Biochemist: An exposed tyrosine sits on a strand in this site on our target, an NADPH-dependent FMN reductase-like domain-containing protein.

The target sequence is: MTKIAVLVGSLSRDSINKKLANNLESLMPEHVEIIYGRMDLPLFNYELESEFPQEARELKDVIEAADGVLLVSPEYNRTTTAVMKNAIDWASRPWGDNSFKGKPAGIVGASSGPLGTSQAQGHLRSVMVYLEAKLLGQPEVYLNGTTALDESGVVVEGSREFLQRYVDAFIAHVEAYK

The starting minibinder, 68 residues long, is: DKDEEFEAELRRLRRQLPGFDVEKARRVYRKAKKKARRKYPGDEEKAFEKARIAARRFFNRAFLESDR

Folding the sequences together gives this model.
Amino acid sequence: MTKIAVLVGSLSRDSINKKLANNLESLMPEHVEIIYGRMDLPLFNYELESEFPQEARELKDVIEAADGVLLVSPEYNRTTTAVMKNAIDWASRPWGDNSFKGKPAGIVGASSGPLGTSQAQGHLRSVMVYLEAKLLGQPEVYLNGTTALDESGVVVEGSREFLQRYVDAFIAHVEAYK
Amino acid sequence: DKDEEFEAELRRLRRQLPGFDVEKARRVYRKAKKKARRKYPGDEEKAFEKARIAARRFFNRAFLESDR
Repeated sequence: MTKIAVLVGSLSRDSINKKLANNLESLMPEHVEIIYGRMDLPLFNYELESEFPQEARELKDVIEAADGVLLVSPEYNRTTTAVMKNAIDWASRPWGDNSFKGKPAGIVGASSGPLGTSQAQGHLRSVMVYLEAKLLGQPEVYLNGTTALDESGVVVEGSREFLQRYVDAFIAHVEAYK
Repeated sequence: DKDEEFEAELRRLRRQLPGFDVEKARRVYRKAKKKARRKYPGDEEKAFEKARIAARRFFNRAFLESDR
């Protein structure tokens, strides 16, 4: 049994990145369990560390219990979302208790255009390296949701094969550290 | 008791998502457990594992449709 914590960087019910996460889950091997991290957290403030919010502690618990973590990031203003960055900030705290350290990790994303959240992912890679996650280097997923998803939010066949290759590489990467 | 662990899990999931259909999750769990017992007779650990995963996948659908 392999556990993956999935952090989707949006609170929107109709998020293209929630649709991407759903497609990726459907492509996971039978022995893989997905647990979504709750992302509606208070805004990070280091003064709150002395009274650590329970929802932030629970997110840390999900990440720490998982064999790997997958970041599914939208792109706003050429970078990741406030939601994603805030969750990362909480999960990296307190000092010395960084939930990402040594954690096998991947980053994917979908946007409404050809950039496929590529700029957000570049910034997130820098953050994850600093936090000492064990990032999967290849393949990369920069999905154009307007061409890769049908009207029901299901990935079209050509893109499905690519996402399956990503899933297989990501799970192999995670399992190499078990 | 693995069934009691599952009921505790359902209470946690309902707190995360108050509109979650706990009764249908129980039906998904029981159906998956019964199917696994037939496919892997004598392997109760696998039966509970398959049942828990099926219920988790059912919850995950509701979670992704939420504002969480």

How do they meet?

Structural biologist: That tyrosine is target Tyr36, and binder Asn60, Phe63 and Leu64 gather around it from helix 3. Earlier in that helix, Arg52 and Arg56 form salt bridges with target Glu33, Lys50 pairs with target Glu30, and Glu49 and Ile53 rest against target Met1. The binder's tail reaches target Arg13, Lys18 and Asp40. These structures and every gain or loss in binding are computed predictions, unconfirmed by experiment.

Biochemist: What happens with E49L+R52V+F63M?

Structural biologist: Predicted binding is far weaker than for the starting design. Valine cannot keep Arg52's salt bridge to target Glu33, methionine removes the ring beside target Tyr36, and leucine replaces the acid near target Met1. No reliable binding arrangement emerges, and the blame cannot be assigned to one mutation.

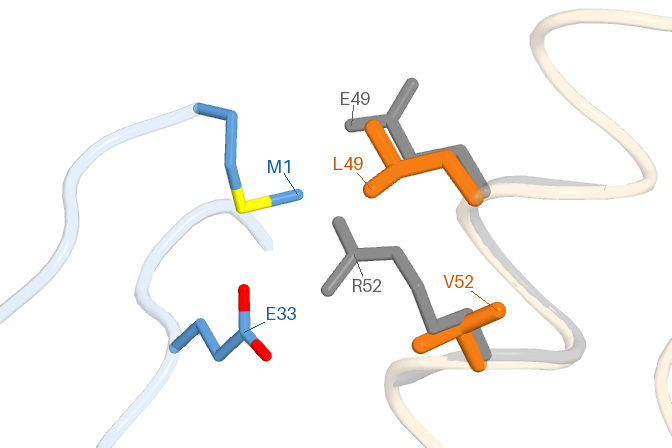
E49L and R52V are overlaid on the earlier pose, with old side chains gray, new ones orange, and target Met1 and Glu33 blue. These views use one predicted model apiece and draw its polar contacts as dashes; only those that persist from model to model count as bonds in the text.

Biochemist: How about R57K+F63A+D67K?

Structural biologist: This mutant is predicted to bind far more weakly, and it sits differently. Binder residue 57 moves from grazing the region around target Glu25 to touching target Ser26. Ala63 leaves target Tyr36 and only brushes target Arg160, while residue 67, its charge reversed, trades target Arg13 for Glu161. Losing both ring and acid may undermine the original placement.

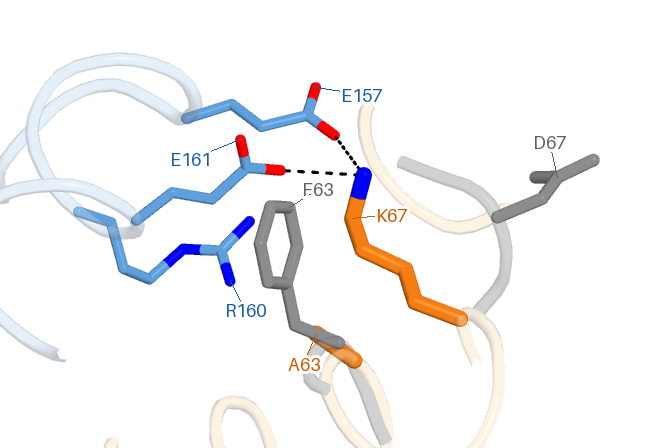
D67K and F63A appear near target Glu157, Arg160 and Glu161, with the old binder overlaid on the new pose.

Biochemist: And K39R, in helix 2?

Structural biologist: It is predicted to be neutral. Lys39 has no steady partner on the target, whereas arginine reaches target Glu30. The new salt bridge brings no clear gain, perhaps because water competes for both charges, so the starting design stays.

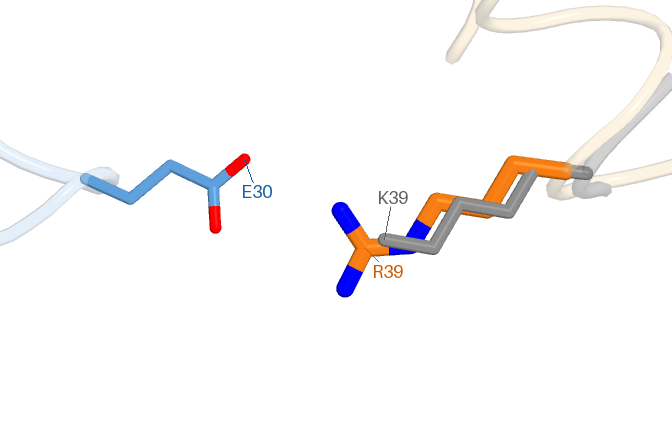
K39R is shown with target Glu30.

Biochemist: What does R52T+F63M+L64W do?

Structural biologist: It is expected to hurt badly, leaving no dependable pose. Threonine gives up the charge facing target Glu33, and methionine replaces the ring against target Tyr36. Leu64 fits among target Lys18, Asn22 and Tyr36, where tryptophan may be too bulky, though these effects cannot be separated.

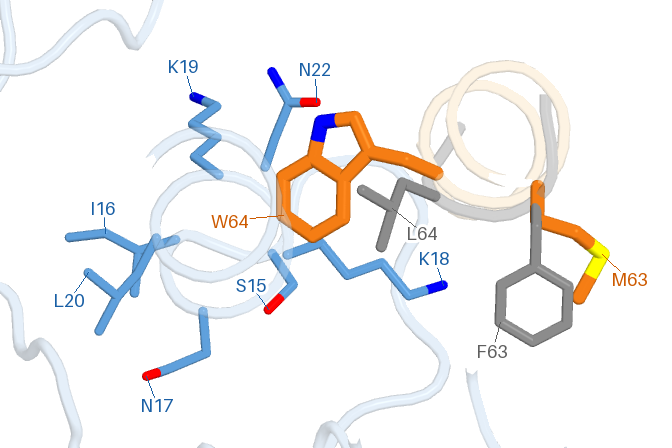
L64W and F63M are overlaid on the earlier pose near target Lys18 and Asn22.

Biochemist: What about R57H+D67E+R68E?

Structural biologist: Predicted binding is weaker. Residue 57 still only grazes the target. Glu68 takes over the salt bridge to target Arg13, leaving Glu67 a backbone hydrogen bond there, and Arg68's links to target Lys18 and Asp40 disappear. Helix 1 gains contacts around target Arg38, but binder Glu49, Lys50 and Ser66 lose theirs, suggesting that the whole interface shifts.

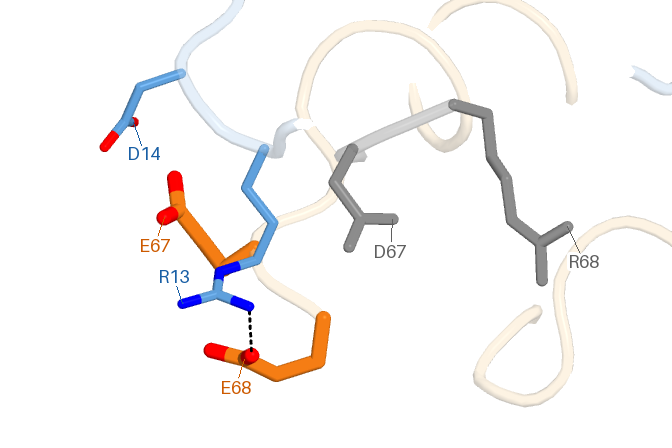
R68E and D67E appear near target Arg13 and Asp14, with the old binder overlaid on the new pose.

Biochemist: And R56I+R57E+D67M?

Structural biologist: The combination is predicted to be strongly deleterious, with no trustworthy placement. It removes the charges that pair Arg56 with target Glu33 and Asp67 with target Arg13. It also puts an acid near target Glu25 and Glu30, which could repel it.

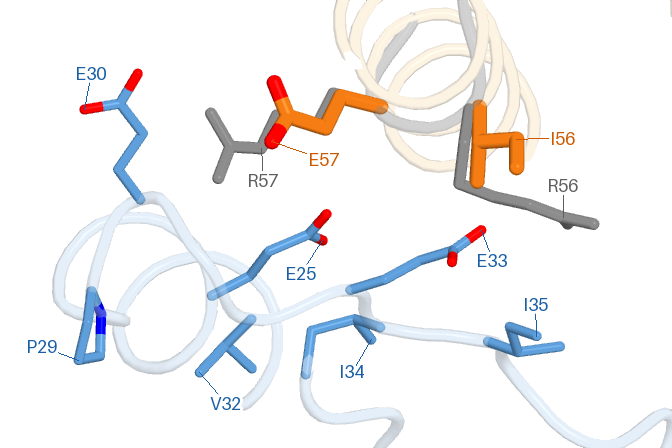
R57E and R56I are overlaid on the earlier pose near target Glu25, Glu30, Glu33 and Ile35.

Biochemist: How does A47V fare?

Structural biologist: Predicted binding is about the same. Neither alanine nor valine at this helix 3 position steadily touches the target. Binder Arg68 loses its backbone hydrogen bond to target Lys18 at no evident cost, and the mutation is not kept.

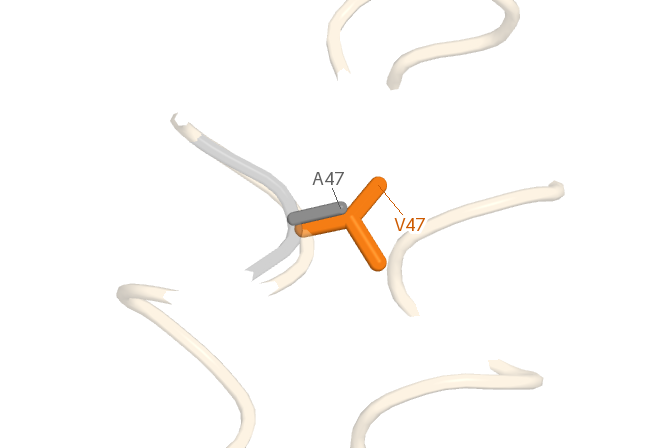
A47V is shown with no target residue close enough to draw.

Biochemist: What about K50M?

Structural biologist: This mutant is predicted to bind more tightly and becomes the best design so far. Lys50's salt bridge to target Glu30 gives way to methionine lying against that residue. Binder Lys39 and Tyr40 now supply the glutamate with a salt bridge and a hydrogen bond, and binder Ile53 meets target His31, although Arg68's backbone bond to target Lys18 goes. A flexible nonpolar side chain may improve the fit while its neighbors satisfy the charge.

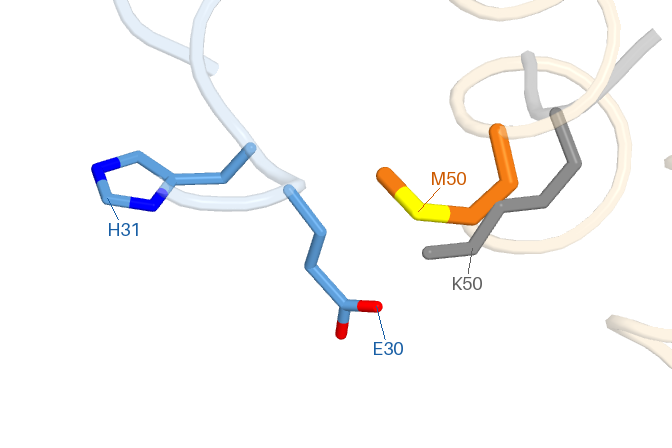
K50M is shown with target Glu30 and His31.

Biochemist: With Met50 carried forward, what does E49D do?

Structural biologist: It is predicted to be neutral and is not adopted. The shorter acid still touches target Met1. Binder Arg57 gains a hydrogen bond to the backbone of target Val32, while Asp67 loses its packing against target Arg13.

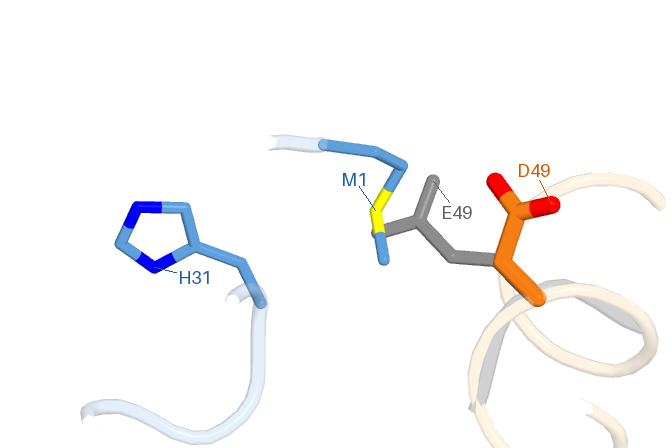
E49D is shown with target Met1 and His31.

Biochemist: And E49D+R56E+R57F?

Structural biologist: Predicted binding is far weaker, and no convincing complex forms. Since E49D alone changes little, suspicion falls on the other mutations. Glu56 would face target Glu33 with a like charge where arginine makes a salt bridge, and Phe57 brings a nonpolar ring toward target Glu25 and Ser26.

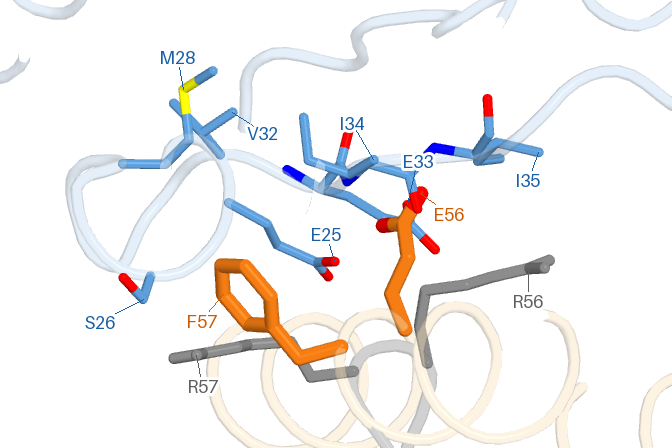
R56E and R57F are overlaid on the earlier pose near target Glu25, Ser26, Glu33 and Ile35.

Biochemist: What comes of M50A+N60T+R68F?

Structural biologist: It is expected to hurt greatly, leaving the pose uncertain. Asn60 hydrogen-bonds to target Glu25 and the backbone of target Ile34, a span that the shorter, branched threonine probably cannot cover. Alanine trims away the side chain lying against target Glu30, and phenylalanine removes the positive charge near target Asp40. Any of these could contribute.

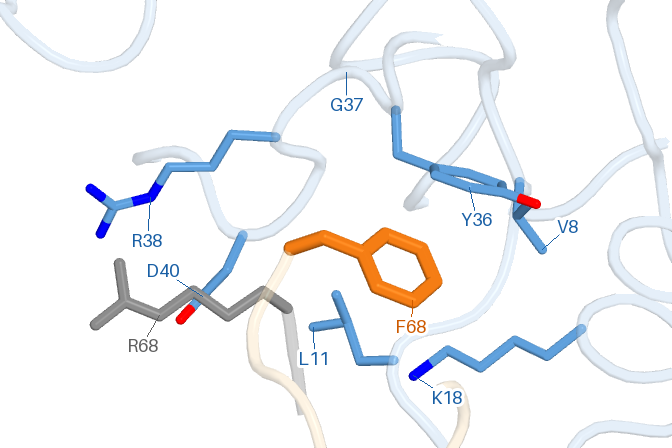
R68F is shown with target Lys18, Tyr36, Arg38 and Asp40.

Biochemist: How about E49I+L64E+D67H?

Structural biologist: This mutant is predicted to bind much more weakly and cannot be placed reliably. Glutamate puts a charge where Leu64 nestles against target Lys18, Asn22 and Tyr36, and burying a charge is usually costly. Histidine removes the acid paired with target Arg13, and isoleucine changes the neighbor of target Met1. Their separate shares are unknown.

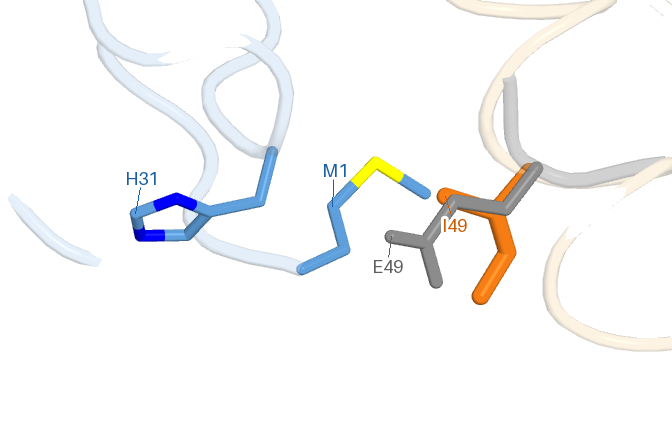
E49I is overlaid on the earlier pose near target Met1 and His31.

Biochemist: What does R56V do?

Structural biologist: It is predicted to be strongly deleterious by itself. Arg56 lies along target Glu33 and Ile35 and forms a salt bridge with the glutamate, whereas valine scarcely reaches that strand. Binder Glu9 ends up near the like-charged target Glu33, and binder Tyr40 and Ile53 lose their contacts with target Glu30 and His31. Arginine's length and charge probably both matter.

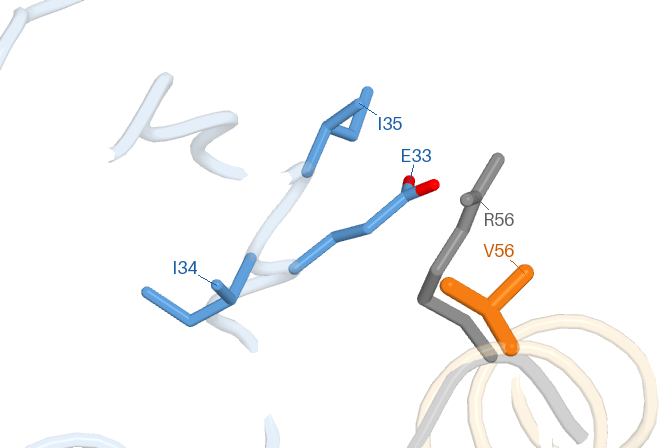
R56V is shown with target Glu33, Ile34 and Ile35.

Biochemist: And Q16F+I53L+F63Y?

Structural biologist: Predicted binding is stronger, making this the best design so far. In helix 1, Gln16 has no steady contact, but phenylalanine lies against target Gly37 and Arg38. Neighboring binder Arg15 now engages target Arg38 and Gln54 and forms a salt bridge with target Glu58. Leu53 keeps target Met1 and exchanges His31 for Glu33, while Tyr63 keeps a ring against target Tyr36. Binder Lys39, Tyr40 and Met50 all let go of target Glu30. Recruiting helix 1 may outweigh that loss, but no single mutation can take the credit.

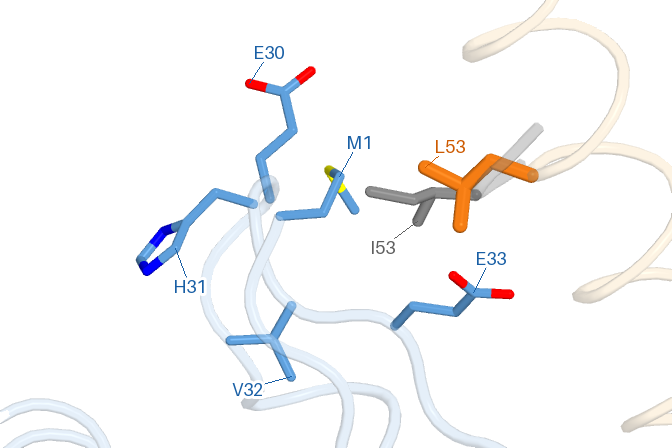
I53L is shown with target Met1, His31 and Glu33.

Biochemist: With those mutations kept too, what about S66Q?

Structural biologist: It is expected to hurt. Ser66, in the tail, makes a backbone hydrogen bond to target Lys18, whereas glutamine touches and hydrogen-bonds to target Asn22. Helix 1 gains some packing, but binder Glu65 and Asp67 lose their bonds to target Arg13, and binder Arg68 moves from target Arg38 toward that equally positive residue. The rearranged tail seems to cost more than the new contacts return.

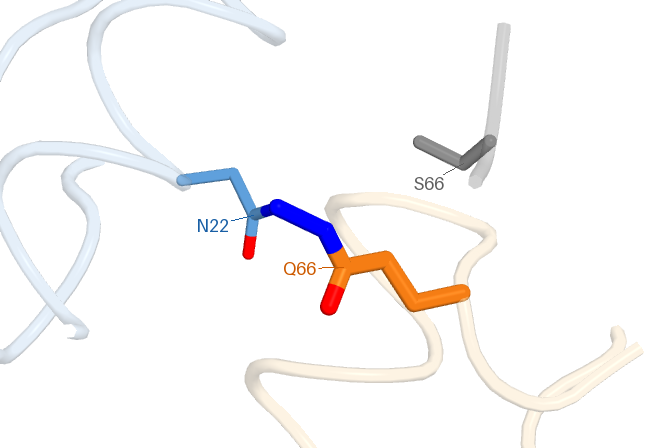
S66Q appears beside target Asn22, with the old binder overlaid on the new pose.

Biochemist: How does Y63S fare?

Structural biologist: Predicted binding is far weaker, with no credible pose. Serine retains a hydroxyl but lacks the ring that rests against target Tyr36. As the only mutation here, it suggests that this broad packing surface matters, consistent with the poor outcomes of the mutants carrying methionine or alanine at this position.

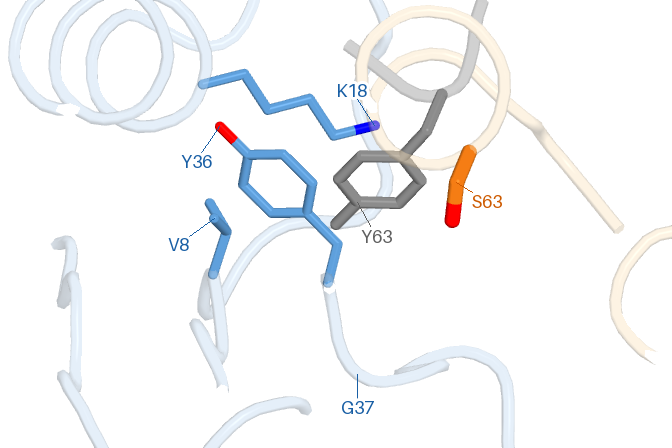
Y63S is shown with target Val8, Lys18, Tyr36 and Gly37.

Biochemist: And E49L?

Structural biologist: It is predicted to be neutral and is not kept. Leucine touches target Met1 just as glutamate does, while binder Arg57 loses a hydrogen bond to the backbone of target Glu30. This hints that E49L+R52V+F63M suffers from its other mutations, although the background differs.

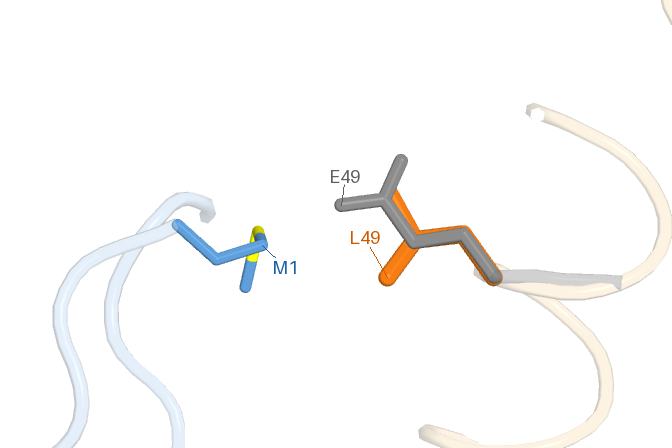
E49L is shown with target Met1.

Biochemist: Which design is best overall?

Structural biologist: The one carrying Q16F+K50M+I53L+F63Y, which is predicted to bind far more tightly than the start.

Its sequence is: DKDEEFEAELRRLRRFLPGFDVEKARRVYRKAKKKARRKYPGDEEKAFEMARLAARRFFNRAYLESDR

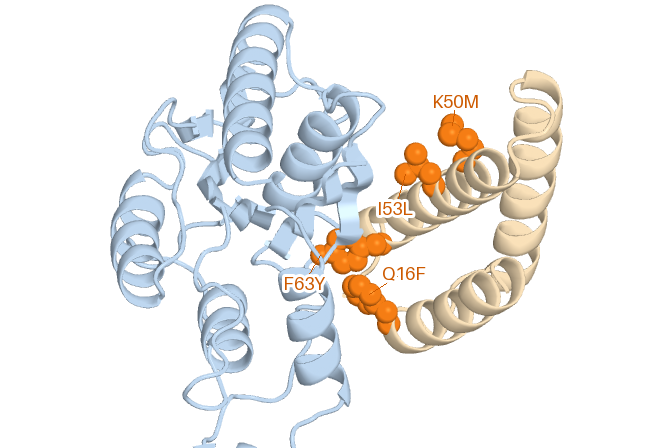
The whole complex shows the target in pale blue and the binder in pale orange, with the Q16F, K50M, I53L and F63Y side chains as orange spheres.

Biochemist: What does this target want from a binder?

Structural biologist: The predictions favor an interface carried by helix 3, with a long, positive Arg56 across target Glu33 and Ile35 and an aromatic ring at binder position 63 against target Tyr36. Single mutations support both. They also favor keeping positive Arg52, hydrogen-bonding Asn60, nonpolar Leu64, and a tail that pairs Asp67 and Arg68 with target Arg13 and Asp40, though those positions change only in combinations.

Methionine is preferred to lysine at binder position 50, and Phe16, Leu53 and Tyr63 are favored as a group that brings helix 1 onto the target. Binder position 49 accepts an acid or leucine, and conservative changes at 39 and 47 make little difference. The predictions argue against small side chains at binder positions 56 and 63, against glutamine at 66 and, less certainly, against new acids facing the target's glutamates. An added salt bridge or hydrogen bond is not enough to improve predicted binding, especially when existing contacts are lost along the way.